Scientist: The target is a MORN repeat protein from Leptospira: MAYENGDRFDGEFFEDIKHGSGIYHYSNGDVFEGEYQFGYKEGPGVYRYANGDQYIGSYSKGKRQGLGKYIYFDGLILDGYWENNHLQGNAKIVNAKGSLVLEGTWKDSRWIGIAPTSSSTNTVEIPNP

The starting antibody Fv, numbered sequentially along each chain, is: VH: EVQLQESGPSLVKPSQTLSLTCSVTGDSSSEPFWSWIRKFPGNKLEYMGYIRTSGSTFYHPSLKSRISITRDTSKNQYYLQLNSVTTEDTATYYCASSYMDVWGAGTTVTVSS VL: DIVLTQSPATLSVTPGDSVSLSCRASQSVSFLLHWYQQKSHESPRLLIKYAFVLESGIPSRFSGSGSGTDFTLSINSVETEDFGMYFCQQSLTPPRTFGGGTKLEIK

The predicted pose of the binder on its target:
Amino acid sequence: MAYENGDRFDGEFFEDIKHGSGIYHYSNGDVFEGEYQFGYKEGPGVYRYANGDQYIGSYSKGKRQGLGKYIYFDGLILDGYWENNHLQGNAKIVNAKGSLVLEGTWKDSRWIGIAPTSSSTNTVEIPNP
Amino acid sequence: EVQLQESGPSLVKPSQTLSLTCSVTGDSSSEPFWSWIRKFPGNKLEYMGYIRTSGSTFYHPSLKSRISITRDTSKNQYYLQLNSVTTEDTATYYCASSYMDVWGAGTTVTVSS
Amino acid sequence: DIVLTQSPATLSVTPGDSVSLSCRASQSVSFLLHWYQQKSHESPRLLIKYAFVLESGIPSRFSGSGSGTDFTLSINSVETEDFGMYFCQQSLTPPRTFGGGTKLEIK
């Protein structure tokens, strides 16, 4: 199904609503592959960014929810818990070689770690699909 | 640990193709891709592109029409070709690991008549 | 392309001085900003990764800070071996880009 904004959906429908497995192609080059319920992303999915990044994890009502991994194009993995599209709580950053780079606490996709330094809050720039 | 060494000609004439080899030794099996970078006179660094172990590539948009990065996995070698060079392509060329924590020694290429 | 602007272009100091080098990004690069040193006739050397993580084997007088668009490399008590070029580099989005560099030189 092709949309007016240039997006395209290839997948299952129930009564003309996205329901079941599908692949959503965004006009910006991003791709989502996973499960839908009643038009919303629900359950396991993979979101591939046009820049080569990806998210592998669960969705609830169209939002990233539960355990998930954000994988940068160079293989760096941000492994943590997601709530309403935002990384929350403890998360690990591991490189493709298996080495732990950083572990800390996140709130609303911002690393809050140990005591703040000159505005050194780290933000994960993960656009909502 | 991984080690990198660039090799190729030190002098290339304008309009010719620059061809360089990156030879990789040591434990390289965990690297997602290999990069080419060059440094111009005046200390400007340019990231040229990368090649994944799968063979897929990414090229700097300004080089896309002229650059080719290829590989031979059996030799653990990665190749840079830059077509239609001009004097503005005179630089020191480096290959680097995925996280750019390991660099080759560099090879200086002069483009001159 | 994400443009990284380094300042100052040249910094003249006496050994023992403490200095700060600035890198500003044209758009957010999150924490995916790295610092390299390059001495004459040498390859670049990674100093700081992910804005503030010191690379193994790098002296503790080097530190990094910042996120988003504004980043700082600090050298506490510059030593004679620290003179050379310093570059920032972002790895958020291909192509990876470098700053124009800061030359740290003896006064």
């Amino acid at each position: 199904m092709a949309y007016e904004n240039g997006d395209r959906f290839d997948g299952e429908f129930f009564e003309d609503i996205k329901h079941g497995s599908g692949i959503y192609h965004y006009s910006n080059g991003d791709v989502f592959e996973g499960e839908y319920q009643f038009g919303y992303k629900e359950g396991p999915g993979v979101y591939r960014y046009a820049n080569g990044d990806q998210y592998i994890g669960s969705y609830s009502k169209g939002k990233r929810q539960g355990l998930g991994k954000y994988i940068y194009f160079d293989g760096l993995i941000l492994d943590g818990y997601w709530e309403n599209n935002h990384l929350q709580g403890n998360a690990k950053i591991v490189n493709a070689k298996g080495s732990l780079v950083l572990e800390g606490t996140w709130k609303d996709s911002r690393w809050i770690g140990i005591a703040p330094t000159s505005s050194s809050t780290n933000t994960v720039e993960i656009p909502n699909p | 640990e991984v080690q990198l060494q660039e090799s190729g000609p030190s002098l290339v004439k304008p309009s010719q193709t620059l061809s360089l080899t990156c030879s990789v030794t040591g434990d390289s099996s965990s690297e997602p891709f290999w990069s080419w970078i060059r440094k111009f006179p005046g200390n400007k660094l340019e990231y040229m592109g990368y090649i994944r172990t799968s063979g897929s590539t990414f090229y700097h948009p300004s080089l896309k029409s002229r650059i080719s990065i290829t590989r031979d996995t059996s030799k653990n070698q990665y190749y840079l070709q830059l077509n239609s060079v001009t004097t503005e392509d005179t630089a020191t060329y480096y290959c680097a690991s995925s996280y750019m924590d390991v660099w080759g020694a560099g090879t200086t290429v002069t483009v001159s008549s | 392309d994400i443009v990284l602007t380094q300042s100052p272009a040249t910094l003249s100091v006496t050994p023992g001085d403490s200095v700060s080098l600035s890198c500003r990004a044209s758009q957010s690069v999150s924490f995916l900003l790295h610092w390299y040193q390059q001495k004459s006739h040498e390859s670049p050397r990674l100093l700081i990764k992910y804005a503030f993580v010191l690379e193994s084997g790098i002296p503790s007088r080097f530190s990094g800070s910042g996120s988003g668009t504004d980043f700082t490399l600090s050298i506490n008590s510059v030593e004679t071996e620290d003179f050379g070029m310093y570059f920032c580099q972002q790895s958020l989005t291909p192509p990876r880009t470098f700053g124009g560099g800061t030359k740290l030189e003896i006064k």

Colleague: All the structures and binding outcomes we discuss are computed, not measured.

Scientist: What does light F52T, in CDR-L2, do?

Colleague: It scores far below the starting design, our baseline. Light Phe52 rests against target Leu102, Trp111 and Asn122, whereas threonine yields no reliable model of the complex. A small, polar side chain may suit this largely hydrophobic patch poorly.

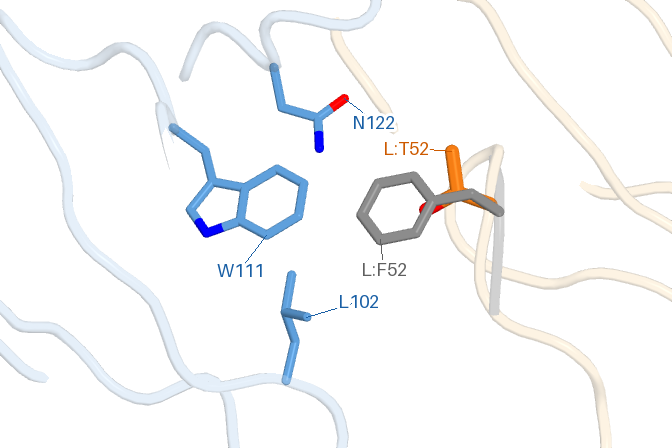
Light F52T overlaid on the earlier pose near target Leu102, Trp111 and Asn122, with the old side chain gray, the new one orange and target residues blue. Each close-up shows one of several predicted models, with close polar atoms joined by dashes; the text follows the consensus of the predictions, so the two can differ.

Scientist: How about light L32I with light Y50F?

Colleague: That candidate scores far below the baseline. Light Leu32 in CDR-L1 originally meets target Tyr72, and light Tyr50 in CDR-L2 meets target Leu76 and Val101. Shifting a branch and removing a hydroxyl seem mild, yet the antibody can no longer be placed with confidence. Either substitution could be responsible.

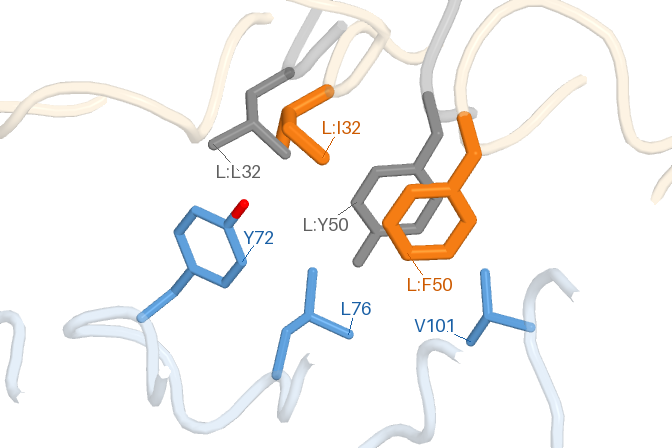
Light L32I and Y50F with target Tyr72, Leu76 and Val101.

Scientist: And heavy Y99K with light S28H?

Colleague: The pair scores far below the baseline. Heavy Tyr99 in CDR-H3 hydrogen-bonds to the target backbone at Asp74 and Ala96 while lying against Asp74, Asn95 and Lys97. Light Ser28 in CDR-L1 hydrogen-bonds to target Glu125. No dependable pose emerges after the change, perhaps because lysine cannot replace both ring and hydroxyl, though histidine may contribute.

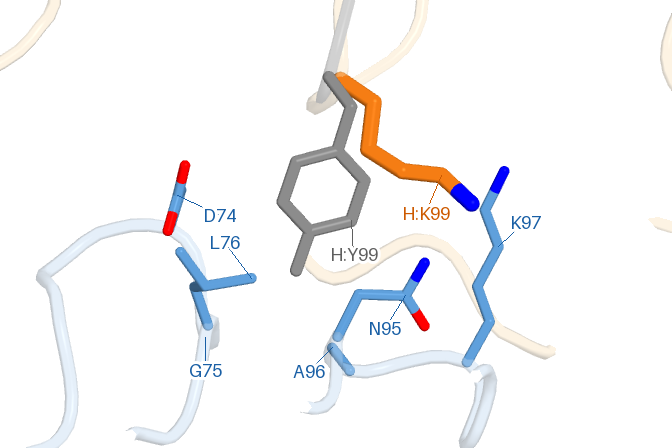
Heavy Y99K overlaid on the earlier pose, near target Asp74, Asn95, Ala96 and Lys97.

Scientist: What happens with heavy F33Y and heavy Y99R?

Colleague: They score far below the baseline, with no trustworthy pose. Heavy Phe33 in CDR-H1 contacts target Phe73 and Asp74, where an added hydroxyl might fit badly. Arginine at heavy 99 might also be repelled by target Lys97, but the effects cannot be separated.

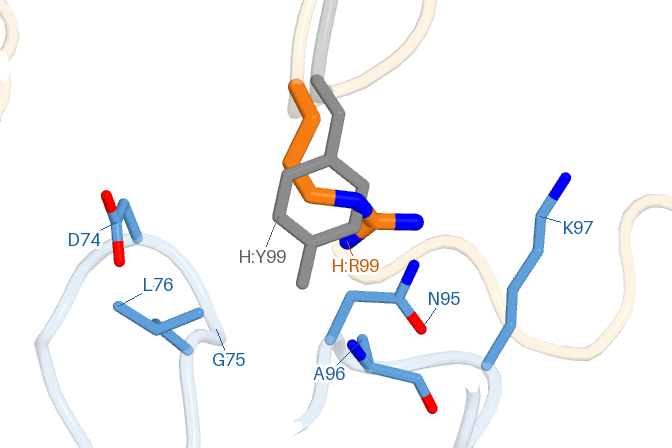
Heavy Y99R with target Asp74, Asn95, Ala96 and Lys97.

Scientist: How do light F31W and light P94F fare together?

Colleague: They score below the baseline. Light 31 in CDR-L1 still touches target Ile93 and Val124, and light 94 in CDR-L3 still touches target Phe73. The larger rings find no new partners, but the contacts don't explain the drop.

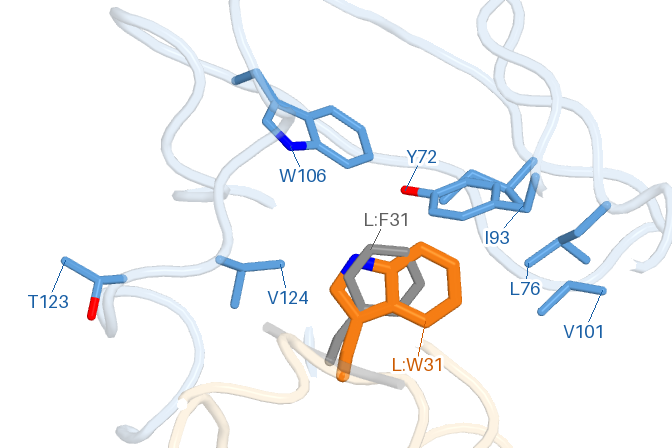
Light F31W among target residues including Ile93, Trp106 and Val124.

Scientist: Suppose heavy Y99K comes with light S28G?

Colleague: This scores far below the baseline, and its placement is uncertain. Glycine lacks the hydroxyl that light Ser28 can offer target Glu125. Still, all the candidates replacing heavy Tyr99 fall sharply, which suggests that its ring and hydrogen bonds matter, although none changes it alone.

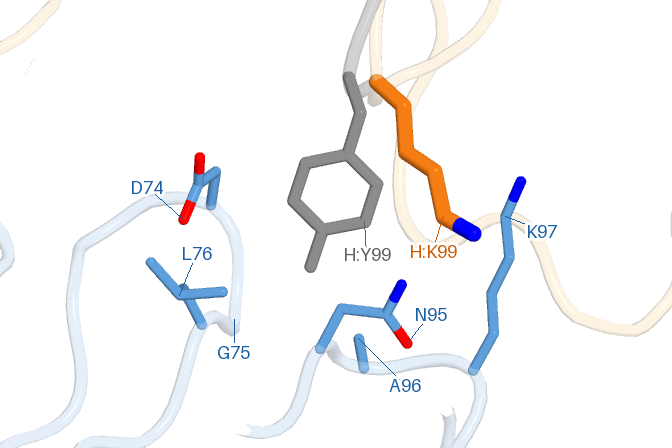
Heavy Y99K superimposed on the earlier pose beside target Asp74, Ala96 and Lys97.

Scientist: What about heavy R52L plus light P94T?

Colleague: The combination scores below the baseline. Heavy Arg52 in CDR-H2 hydrogen-bonds to the backbone of target Phe73; leucine's side chain cannot, and it makes no lasting contact. Light Thr94 keeps the Phe73 contact and light Phe31 gains target Leu76, so the lost bond is a plausible cause.

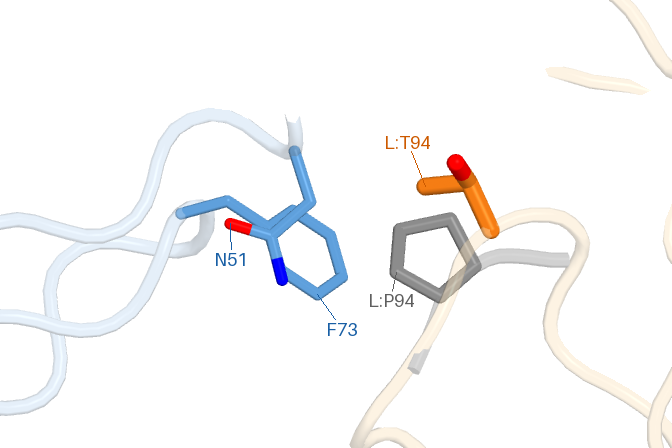
Light P94T with target Asn51 and Phe73.

Scientist: And light L32V alone?

Colleague: It scores far below the baseline and gives no convincing complex. Valine is shorter than leucine and branches nearer the backbone, so it may fail to reach target Tyr72. Isoleucine shares that branching, which hints that shape matters here as well as hydrophobicity.

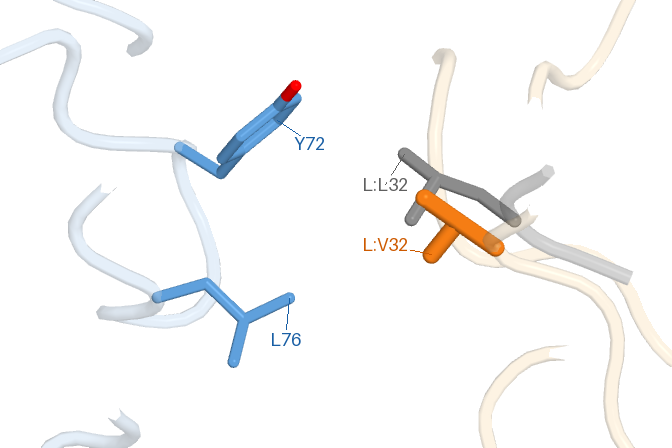
Light L32V with target Tyr72 and Leu76.

Scientist: What does light F52V give?

Colleague: It scores above the baseline and replaces it. Valine trades the ring's contacts with target Leu102, Trp111 and Asn122 for Ile114, while light Phe31 gains target Leu76. Threonine has nearly the same shape, with a hydroxyl in place of a methyl, so this position seems to need nonpolar character more than bulk.

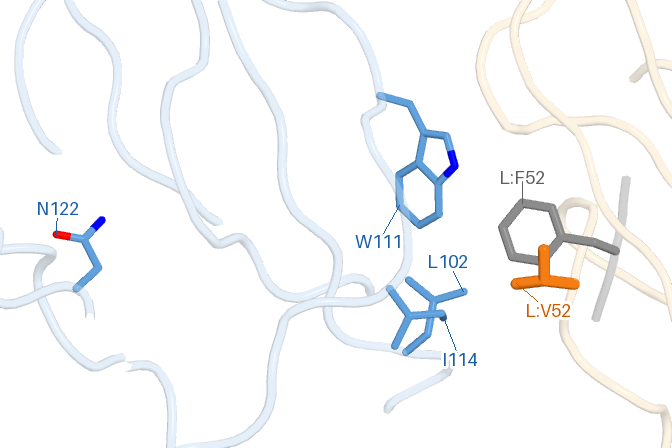
Light F52V with target Leu102, Trp111, Ile114 and Asn122.

Scientist: On that baseline, how does heavy F33H do?

Colleague: It scores far below. Histidine keeps target Asp74 but loses Phe73, the pose shifts, and light Pro94 picks up target Asn51. A polar ring may be a poor substitute for a hydrophobic side chain here.

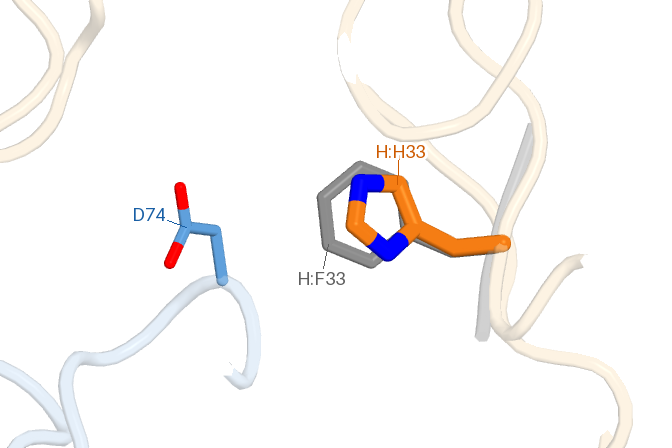
Heavy F33H beside target Asp74, with the old binder overlaid on the new pose.

Scientist: What about light F31L with light Y50G?

Colleague: That candidate scores far below the baseline. Light Phe31 now sits against target Leu76, Ile93, Trp106 and Trp111, and light Tyr50 against Leu76 and Val101. With both rings gone, the pose is unresolved. Glycine probably leaves a gap and loosens its loop, though its share of the loss is unknown.

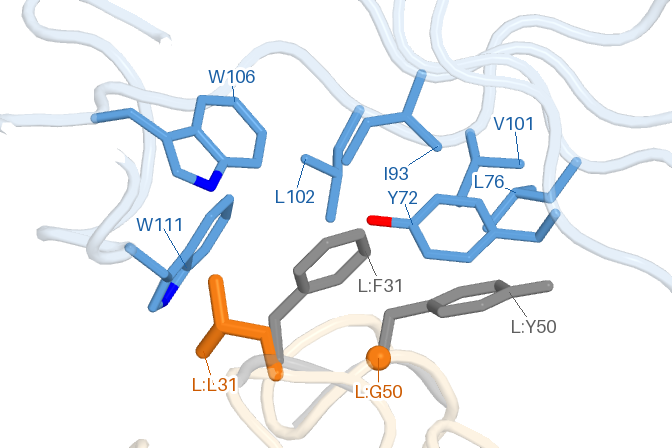
Light F31L and Y50G overlaid on the earlier pose near target Leu76, Ile93, Val101, Trp106 and Trp111.

Scientist: And heavy F33L with light F31I?

Colleague: Together they score above the baseline, and both carry forward. Heavy Leu33 keeps target Asp74 and gives up Phe73. Light Ile31 keeps target Ile93, Trp106 and Trp111 and gives up Leu76. Smaller hydrophobic side chains may settle more comfortably, but the contacts alone don't account for the gain.

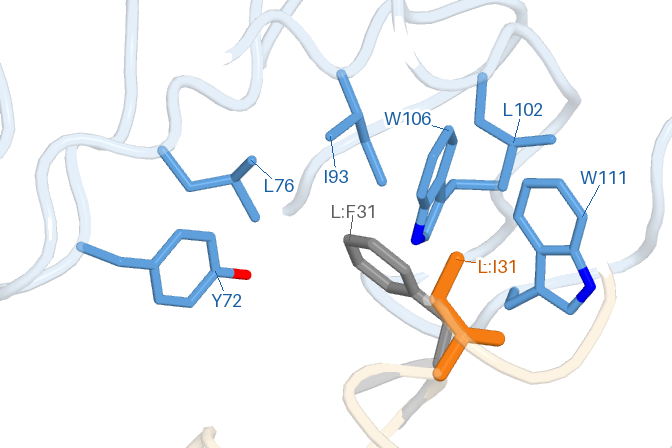
Light F31I with target Leu76, Ile93, Trp106 and Trp111.

Scientist: What if heavy L33F restores the ring?

Colleague: The reversal scores below the new baseline, so leucine stays. Both residues touch target Asp74, leaving the reason unclear. This does isolate a preference for heavy Leu33 when light Ile31 is present, without showing what Ile31 itself adds.

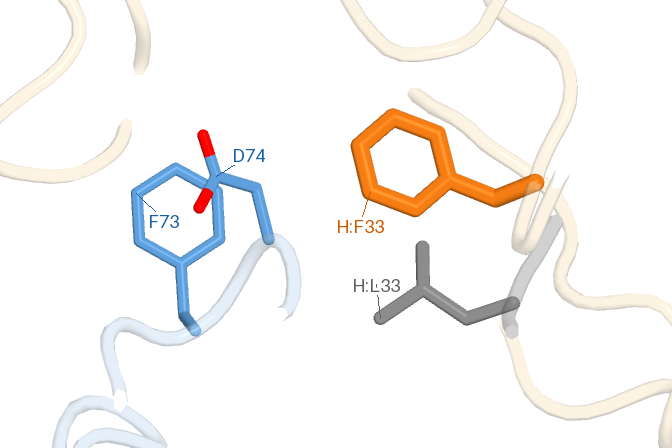
Heavy L33F with target Phe73 and Asp74.

Scientist: How about heavy S98T and light P95L?

Colleague: This candidate scores above the baseline and takes its place. In CDR-H3, heavy Ser98 has no consistent target contact, whereas threonine, with its extra methyl, reaches target Asp74. Light 95 in CDR-L3 has no stable partner before or after. Nearby, light Pro94 gains target Asn51, light Leu92 loses target Tyr72, and light Arg96 loses its salt bridge to Asp74. Removing proline may reshape that loop, so either substitution could supply the benefit.

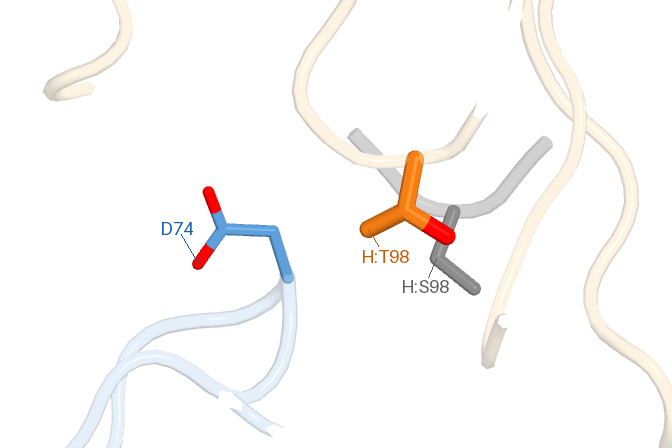
Heavy S98T beside target Asp74.

Scientist: What comes of heavy R52Y with light S91Y?

Colleague: They score far below the baseline. Heavy Tyr52 preserves the hydrogen bond to the backbone of target Phe73. Light Ser91 in CDR-L3 only grazes Phe73, while tyrosine presses against target Asp74 and hydrogen-bonds to it. Heavy Leu33 gains Phe73, heavy Tyr99 gains target Leu76, and light Arg96 recovers its salt bridge. These added contacts leave the fall unexplained.

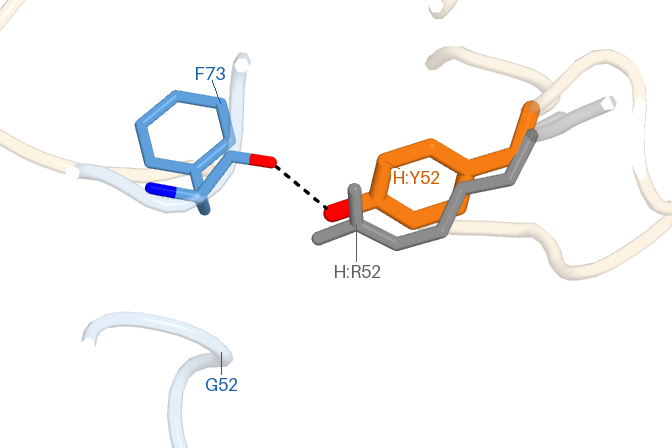
Heavy R52Y with target Gly52 and Phe73.

Scientist: And light S30M with light S91T?

Colleague: The pair scores below the baseline. Light Ser30 in CDR-L1 just brushes target Trp106, whereas the longer methionine lies against both Tyr72 and Trp106. Light Thr91 stays at the edge of target Phe73, and the light Arg96 salt bridge returns. Nothing in those contacts reveals the cost.

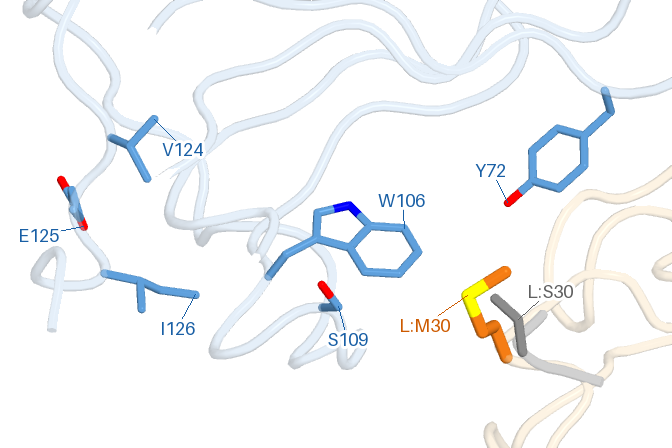
Light S30M among target residues including Tyr72, Trp106 and Glu125.

Scientist: What does light P94Y do?

Colleague: It scores below the baseline. Tyrosine meets target Asn51 and Phe73 just as proline does, and light Arg96 again pairs with target Asp74. Since candidates with phenylalanine or threonine here also drop, albeit alongside other substitutions, proline's rigidity may help shape CDR-L3.

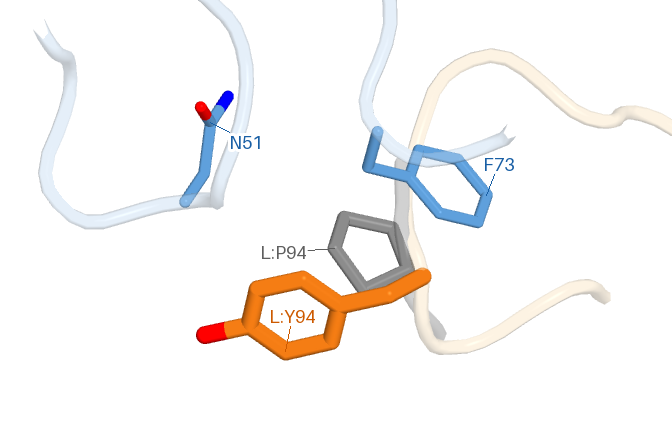
Light P94Y with target Asn51 and Phe73.

Scientist: Which design is best overall?

Colleague: The one carrying heavy F33L and S98T with light F31I, F52V and P95L. It scores far above the start, and its interface is predicted with confidence. Its sequence is: VH: EVQLQESGPSLVKPSQTLSLTCSVTGDSSSEPLWSWIRKFPGNKLEYMGYIRTSGSTFYHPSLKSRISITRDTSKNQYYLQLNSVTTEDTATYYCASTYMDVWGAGTTVTVSS VL: DIVLTQSPATLSVTPGDSVSLSCRASQSVSILLHWYQQKSHESPRLLIKYAVVLESGIPSRFSGSGSGTDFTLSINSVETEDFGMYFCQQSLTPLRTFGGGTKLEIK

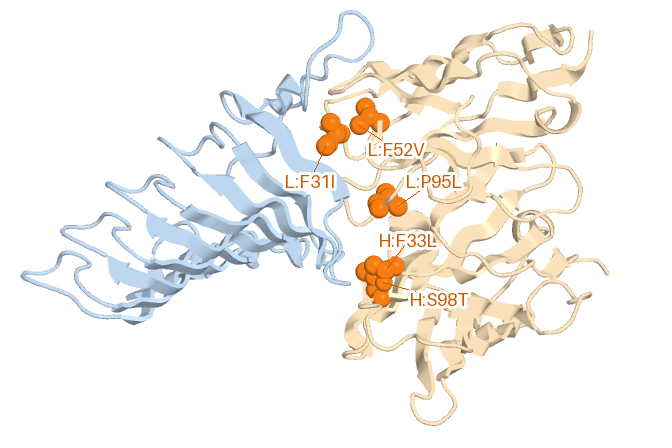
The final complex, with the target pale blue, the binder pale orange and side chains that differ from the start as orange spheres.

Scientist: So what does this target want from a binder?

Colleague: On the target's loops, the predictions favor packing combined with polar anchors. Heavy Tyr99 hydrogen-bonds to the backbone of target Asp74 and Ala96, heavy Arg52 does so at target Phe73, and heavy Glu31 and Asp101 form salt bridges with target Lys97. Heavy Leu33 and Thr98 fit against Asp74, while heavy Tyr50 and light Pro94 and Arg96 surround Phe73.

On the strands, they favor well-shaped hydrophobic contacts from the light chain: Ile31 against target Ile93, Trp106 and Trp111, Leu32 against target Tyr72, Tyr50 against target Leu76 and Val101, and Val52 and Val53 against target Leu102 in the final model.

For predicted binding, avoid polar replacements like threonine at light 52 or histidine at heavy 33, and avoid shortening light Leu32 or replacing light Pro94. Paired substitutions also caution against positive charge at heavy 99 and changes to heavy Arg52 or light Tyr50. Extra contacts, even a salt bridge, do not by themselves bring better predicted binding.